An antibody Fv against Mortality factor 4-like protein 1

The binder covers a surface of Mortality factor 4-like protein 1, from Trichonephila inaurata madagascariensis, that runs from a set of strands across a loop to a short helix. All structures and binding outcomes here are computed estimates, and none has been tested by experiment.

Target sequence: MSALPGEKVLCYHGPLLHHAICLRAKIENNRDEYFIHYTGWSPRWDEWVIGSSVYKYNEHNLRKQKKLEKINK

Starting design: VH: QVQLVQSGAEVKKPGSSVKVSCRASGGTSDIFTISWVRQAPGQGLEWMGGIIFTVGDTHYAQKFQGRVTITADASTSTAYMELSSLRSEDTAVYYCARDDLVVDSDTGRLIWPTGYWGQGTLVTVSS VL: AIRMTQSPSSVSASVGDRVTITCRASQSVSNKLAWYQQKPGKAPKLLIYSASSLASGVPSRFSGSGSGTDFTLTISSLQPEDFATYYCQQDSSYPSTFGPGTKVDIK

Predicted structure:
Amino acid sequence: MSALPGEKVLCYHGPLLHHAICLRAKIENNRDEYFIHYTGWSPRWDEWVIGSSVYKYNEHNLRKQKKLEKINK
Amino acid sequence: QVQLVQSGAEVKKPGSSVKVSCRASGGTSDIFTISWVRQAPGQGLEWMGGIIFTVGDTHYAQKFQGRVTITADASTSTAYMELSSLRSEDTAVYYCARDDLVVDSDTGRLIWPTGYWGQGTLVTVSS
Amino acid sequence: AIRMTQSPSSVSASVGDRVTITCRASQSVSNKLAWYQQKPGKAPKLLIYSASSLASGVPSRFSGSGSGTDFTLTISSLQPEDFATYYCQQDSSYPSTFGPGTKVDIK
């Protein structure tokens, strides 16, 4: 997954995908890492995550998000 | 070193609005938060709301929802807080506070140090 | 909103005394808790962030501890310049909230 600073994304926090914004991006040990702000959360929860936790903001992944929410109720 | 300078004291009539500015100098981060906190005479600190700069997300305490608007202008490094429908109980000192996204030099991790406050702006609401 | 309480509401102490101030949140705030010092007529000054991290330029006699709902600010040896009101603030969830404050008077 390749995300640009300022891009809306979906990002895992626990078992759910959350709406998020990529604030920064870096490559560490040949892996993409992203600094993530979770939409609606306090900025004190902003964190670096590995790129495999980050998903493009599109209809496919939004359906995945809703499925995860239903399963984890 | 970030310095925050707020606009001057204001005297307002009930029912009017006030817009307080908060200008930053010396900051280099393009990602930071601005919060507005007020303190009525002899009272404690009350968080009103805040904005995450660059992202543009704003959040307000429920008490002020519908009366407060927080904005920022990146070109002038200035944040604003506008409070409408003023009442006598809105008499207070209004502070802006800023946290920059910084890297902790000891750990190499990103941190949010809360450390920069404006000098405060007294807003007096009286008839 | 998360309600914050502080204890005691005020304390009188002598120079050199150890002063302990507690802050309690109505629900977990993780470590997203800060402590501020405020002197009359001045803006608050950050002392502790993330529950236990000492802010830059703050004397080492100040320390913070706790996580979740119970937090403590300790002044290990009270100095004359520590006469002030102390506030905790949770910034874990919106709206951010402050405790009501603890006034520390020097005897």

Binder residues carry HC for heavy chain or LC for light chain, and residues without a prefix belong to the target. Numbering is sequential along each chain. Each mutant is built on and compared with the working design, meaning the best so far.

Is HC p.Asp99Asn worse at binding than the starting design? Prediction: Yes, worse. In CDR-H3, HC Asp99 forms a salt bridge with Arg44 on the target's helix. Asparagine has a similar shape but no charge, and the mutant cannot be placed reliably on the target, which suggests that the charge matters.

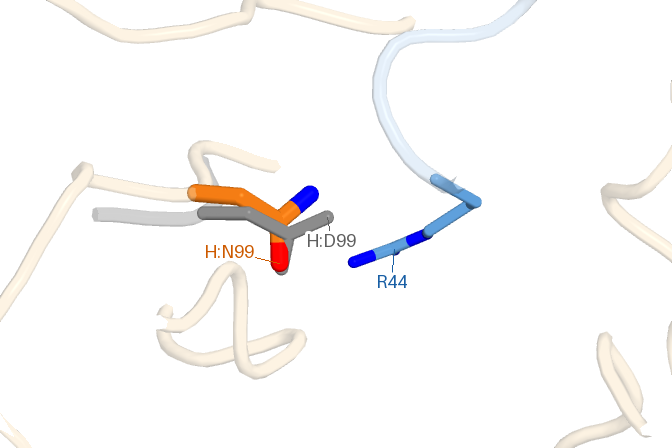
HC p.Asp99Asn beside Arg44, with the old side chain gray, the new one orange and target residues blue. Only one of the repeated predictions is pictured each time, with dashes for its possible hydrogen bonds; a bond that most other predictions lack is treated as absent in the text.

What's the binding verdict on HC p.Ile52Asn? Prediction: Favorable, with stronger binding. The CDR-H2 isoleucine rests against His37 and Pro43, which asparagine only grazes. Meanwhile HC Val55 gains contact with His37, and LC Tyr94 loses Gly40. The polar residue may let the loop settle better. This mutant becomes the working design.

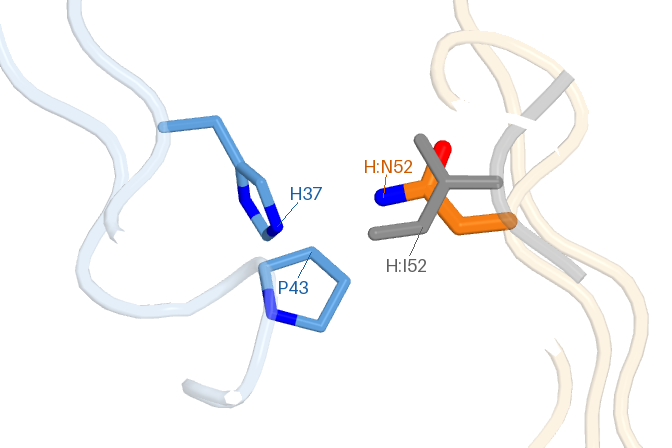
HC p.Ile52Asn with target His37 and Pro43.

For binding, is HC p.Trp112Leu an upgrade or a downgrade? Prediction: A downgrade. The CDR-H3 tryptophan lies against Pro43 and Arg44 and hydrogen-bonds to the Pro43 backbone. Leucine, smaller and without a side-chain donor, keeps only Arg44. LC Tyr94 regains Gly40, apparently too little to compensate.

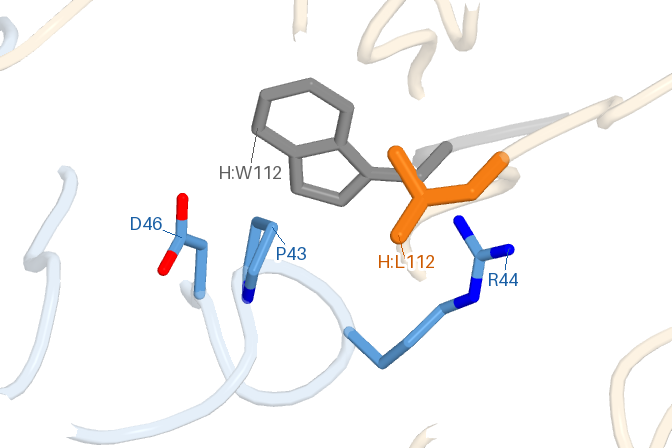
HC p.Trp112Leu with target Pro43, Arg44 and Asp46.

Does HC p.Asp30Ser + HC p.Asp99Glu + HC p.Leu110Pro + LC p.Asp91Glu bind worse than the working design? Prediction: Yes, worse. Before the swaps, HC Asp30 pairs with Arg24, the other two aspartates pair with Arg44, and HC Leu110 touches Phe35 and Trp48. Afterward the binding geometry is uncertain, and no single swap can be blamed.

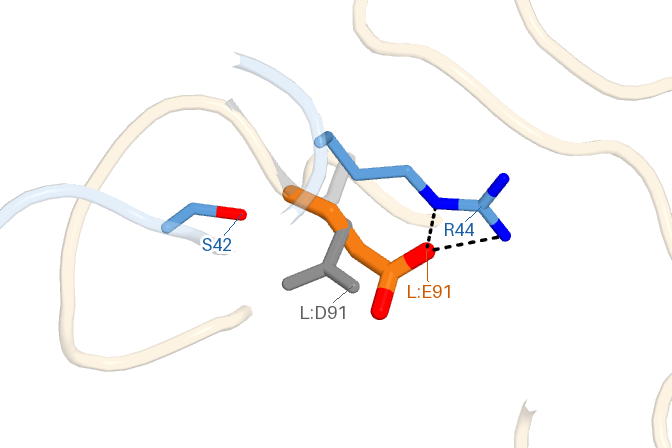
LC p.Asp91Glu with target Ser42 and Arg44.

What's the verdict on HC p.Ile31Trp? Prediction: Unfavorable, with weaker binding. The CDR-H1 isoleucine sits against Arg24 on a target strand. With tryptophan, no dependable model of the complex emerges, perhaps because the rigid double ring is too bulky here.

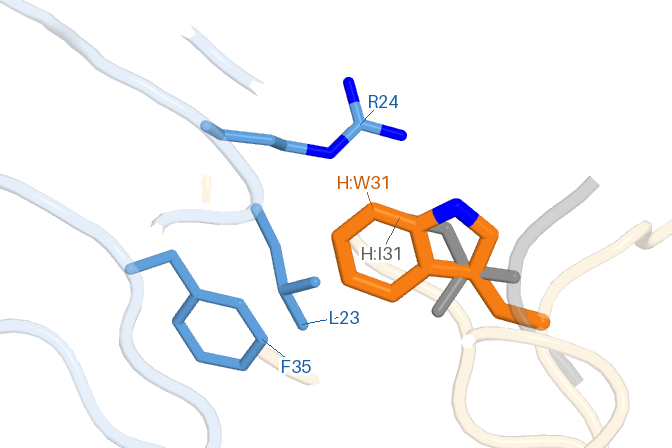
HC p.Ile31Trp with target Leu23, Arg24 and Phe35.

Is HC p.Asp30Trp an upgrade or a downgrade for binding? Prediction: A large downgrade. The swap replaces the acid that forms a salt bridge to Arg24 with a big neutral ring, leaving the binder's placement in doubt. Lost charge and added bulk could both contribute.

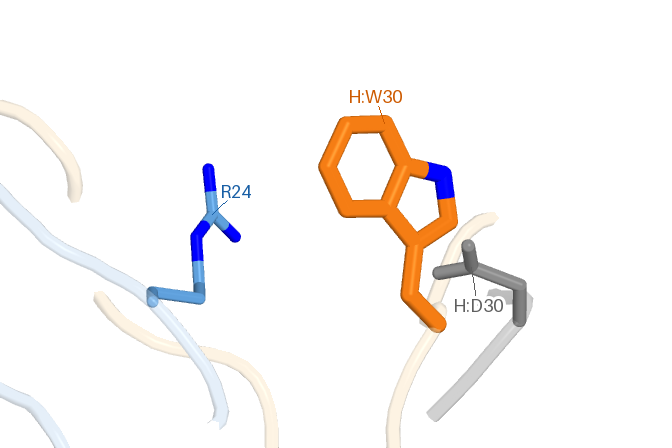
HC p.Asp30Trp with target Arg24.

Is HC p.Thr114Asn worse at binding than the working design? Prediction: Yes, worse. The CDR-H3 threonine hydrogen-bonds to Arg44, whereas asparagine makes no lasting target contact. Both are polar, so the position of the hydroxyl probably matters.

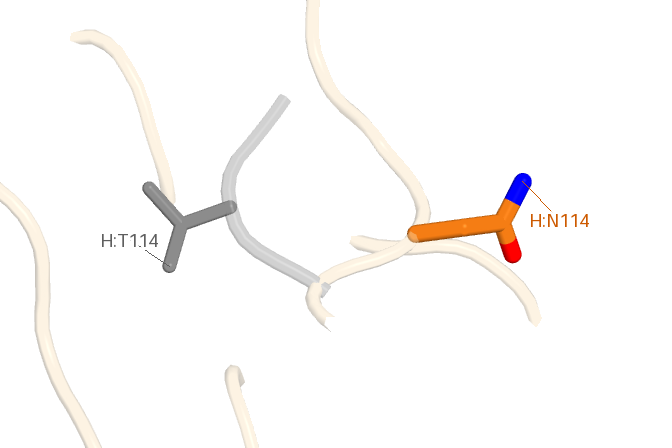
HC p.Thr114Asn, with the old binder laid onto the new pose.

What's the binding verdict on HC p.Asp57Glu? Prediction: Favorable, with tighter binding. The CDR-H2 aspartate hardly reaches His37. Glutamate hydrogen-bonds to His37 and the Gly40 backbone while lying along His37 and Thr39. The charge is unchanged, so the extra carbon's reach is the likely benefit. The working design takes this swap.

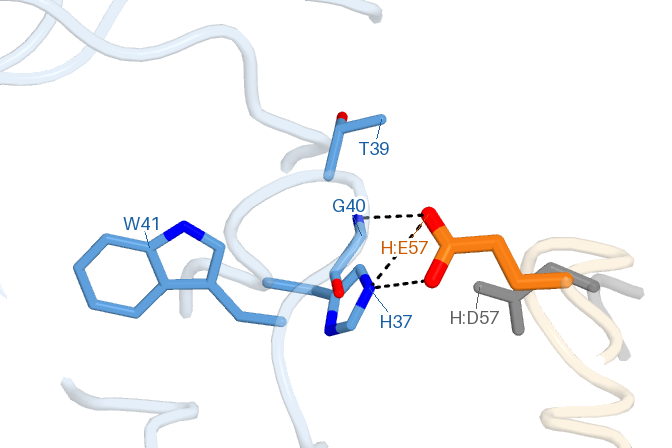
HC p.Asp57Glu with target His37, Thr39, Gly40 and Trp41.

For binding, is HC p.Val103Ile an upgrade or a downgrade? Prediction: Neither, a sideways move. In this setting, neither side chain holds a steady contact from CDR-H3 to the target, so the added carbon seems to have little to act on. Valine stays.

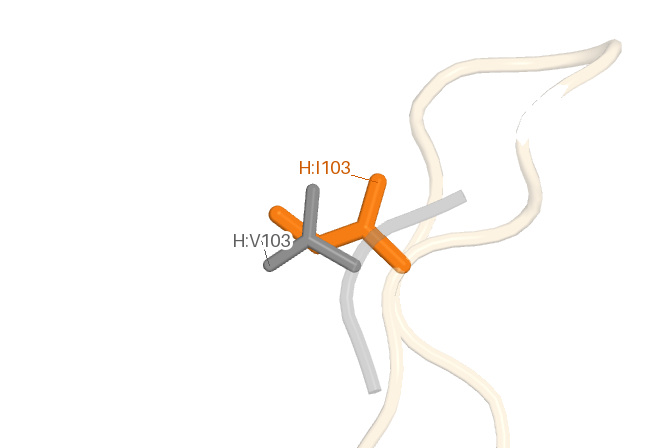
A close view of HC p.Val103Ile.

Does HC p.Thr54Ile bind worse than the working design? Prediction: Yes, worse. Threonine and isoleucine both just brush Leu23 from CDR-H2. The swap trades a hydroxyl for hydrophobic bulk, but the contacts do not explain the decline.

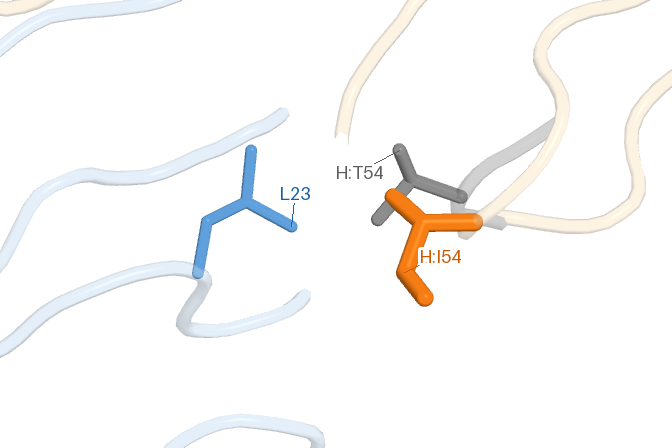
HC p.Thr54Ile with target Leu23.

What's the verdict on LC p.Lys32Arg? Prediction: Unfavorable, with weaker binding. Either residue at this CDR-L1 position hydrogen-bonds to the Arg44 backbone and leans on Arg44 and Trp45. The mutant also brings HC His59 against Gly40, so the contacts leave the loss unexplained.

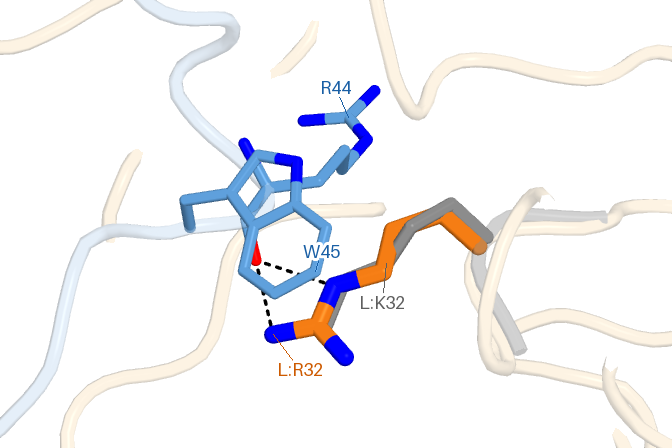
LC p.Lys32Arg with target Arg44 and Trp45.

Is HC p.Leu101Phe + LC p.Asp91Tyr + LC p.Ser92Lys + LC p.Tyr94Phe a binding upgrade or a downgrade? Prediction: A steep downgrade. In the working design, HC Leu101 touches Phe35. Along CDR-L3, LC Asp91 pairs with Arg44, LC Ser92 makes a backbone hydrogen bond to Trp45, and LC Tyr94 covers Trp41 and Ser42. The mutant has no trustworthy bound arrangement. Losing an acid beside Arg44 is a plausible cause, but the swaps cannot be separated.

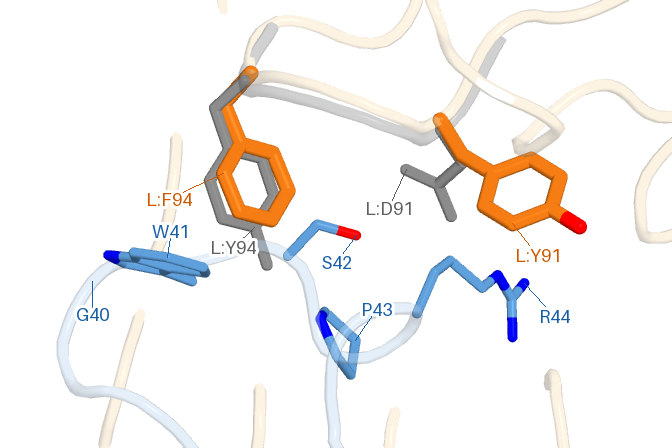
LC p.Tyr94Phe + LC p.Asp91Tyr laid onto the earlier design's pose, with target Gly40 through Arg44.

Is LC p.Ser30Lys worse at binding than the working design? Prediction: No, they're comparable. Small serine and long, charged lysine both meet Trp45, suggesting that this CDR-L1 contact is undemanding. Serine remains.

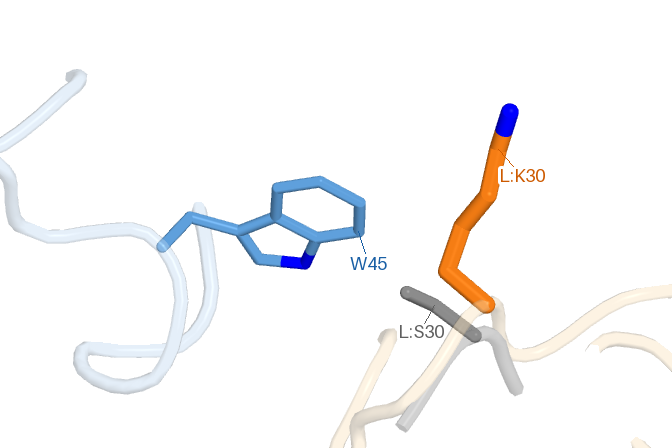
LC p.Ser30Lys with target Trp45.

What's the verdict on HC p.Asp30Glu + HC p.Asp99Leu + LC p.Ser30Ala + LC p.Tyr94Trp? Prediction: Unfavorable, with much weaker binding. The original acids pair with Arg24 and Arg44, LC Ser30 touches Trp45, and LC Tyr94 lies on Trp41 and Ser42. The mutant's model is too uncertain to show new contacts. Leucine cannot form the Arg44 salt bridge, though any of the swaps may contribute.

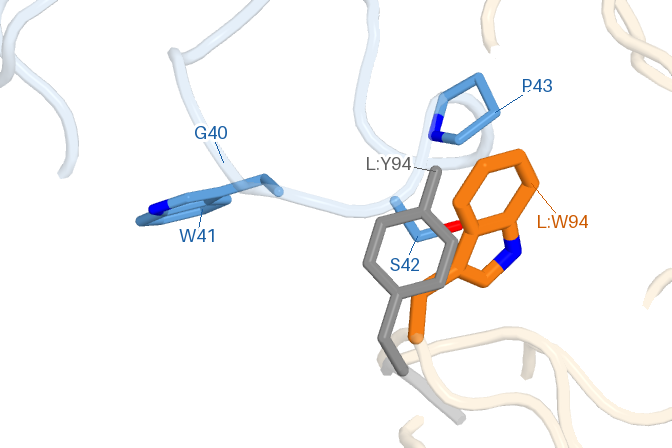
LC p.Tyr94Trp with target Gly40 through Pro43.

For binding, is HC p.Trp112Lys an upgrade or a downgrade? Prediction: A downgrade. Here tryptophan rests on Pro43 and hydrogen-bonds to its backbone and to Asp46. Lysine finds no stable partner, and HC Leu110 loses Trp48. As with leucine at this position, a non-aromatic chain seems a poor substitute for the broad ring.

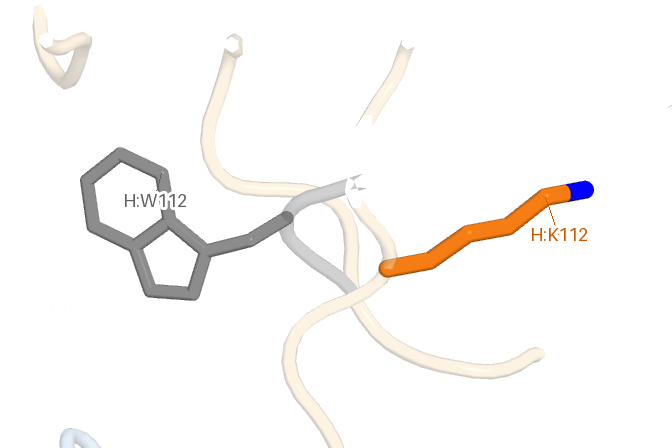
HC p.Trp112Lys, with the old binder laid onto the new pose.

Does HC p.Ile31Met + HC p.Asp99Glu + HC p.Val103Ile + LC p.Lys32Phe bind worse than the working design? Prediction: No, it binds better, and all four swaps carry forward. HC Met31 only skims Arg24, where isoleucine engages Leu23 and Arg24. HC Glu99 preserves the Arg44 salt bridge, and HC Ile103 now reaches Phe35. LC Phe32 gives up lysine's hydrogen bond to the Arg44 backbone but stays against Arg44 and Trp45, both suitable neighbors for an aromatic ring.

Elsewhere, HC Thr54 settles on Leu23, HC His59 meets Gly40, and HC Leu101 shifts from Phe35 to Pro43, while HC Thr33 loses Pro43 and HC Leu110 loses Trp48. The credit belongs to the combination, and HC p.Val103Ile alone makes no real difference.

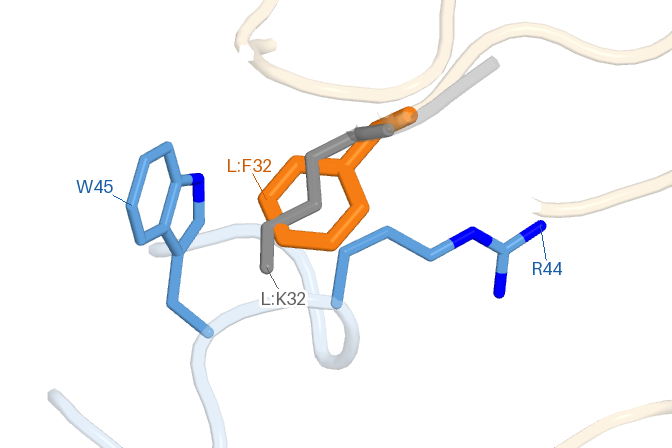
LC p.Lys32Phe with target Arg44 and Trp45.

What's the binding verdict on LC p.Phe32Asp? Prediction: Unfavorable, with weaker binding. Aspartate keeps contact with Arg44 but forms no salt bridge, and both it and LC Ser30 lose Trp45. Covering that tryptophan appears more useful here than offering the arginine another acid.

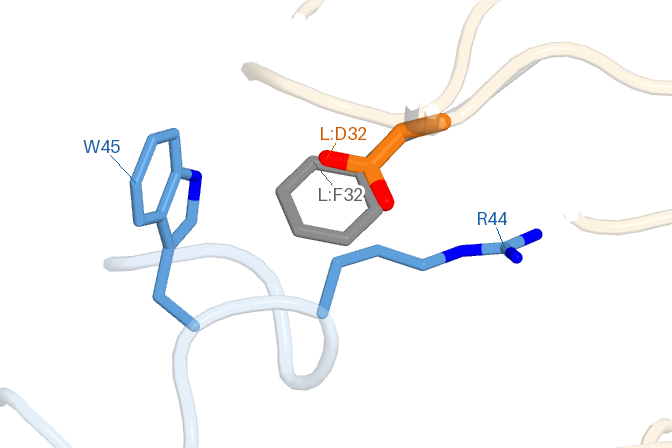
LC p.Phe32Asp with target Arg44 and Trp45.

Is HC p.Gly108Arg an upgrade or a downgrade for binding? Prediction: Neither, it comes out about level. The CDR-H3 glycine has only faint contact with Phe35 and Trp48. Arginine lies against Trp48 and forms a salt bridge with Glu33, but it also approaches positively charged Lys26, which may cancel the gain. Glycine stays.

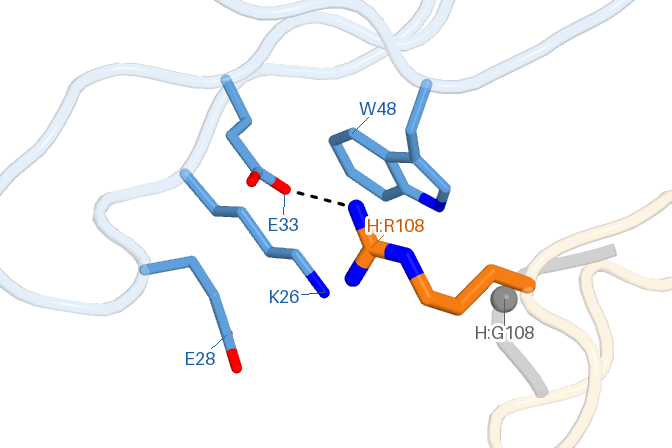
HC p.Gly108Arg with target Lys26, Glu28, Glu33 and Trp48.

The best design overall is HC p.Ile31Met + HC p.Ile52Asn + HC p.Asp57Glu + HC p.Asp99Glu + HC p.Val103Ile + LC p.Lys32Phe. It is predicted to bind far better than the start, with a confidently modeled interface.

Final design: VH: QVQLVQSGAEVKKPGSSVKVSCRASGGTSDMFTISWVRQAPGQGLEWMGGINFTVGETHYAQKFQGRVTITADASTSTAYMELSSLRSEDTAVYYCAREDLVIDSDTGRLIWPTGYWGQGTLVTVSS VL: AIRMTQSPSSVSASVGDRVTITCRASQSVSNFLAWYQQKPGKAPKLLIYSASSLASGVPSRFSGSGSGTDFTLTISSLQPEDFATYYCQQDSSYPSTFGPGTKVDIK

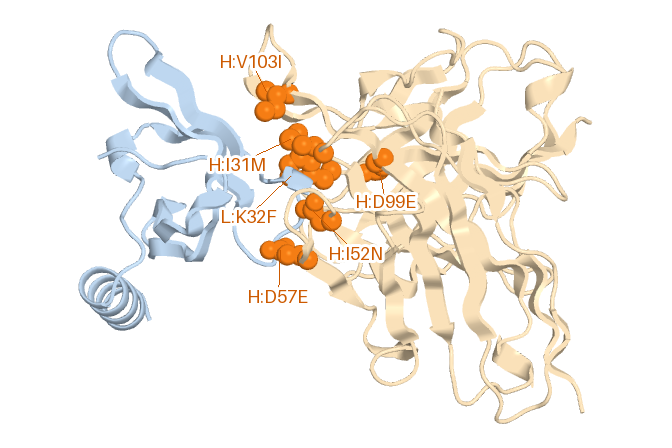
The whole final complex, with the target pale blue, the binder pale orange and side chains that differ from the start as orange spheres.

The predictions favor a binder that meets the target's arginines with acids: HC Asp30 for Arg24, and LC Asp91 plus aspartate or glutamate at HC 99 for Arg44. Around the helix they favor tryptophan at HC 112, threonine at HC 114 and a side chain at LC 32 that covers Trp45, as phenylalanine does. Near His37 they prefer asparagine at HC 52 and glutamate's reach at HC 57. Hydrophobic HC Val55, HC Ile103 and HC Leu110 cover the strands, and LC Tyr94 covers the loop. The models argue against removing those acids, putting tryptophan at HC 30 or HC 31, using isoleucine at HC 54, or placing arginine or aspartate at LC 32.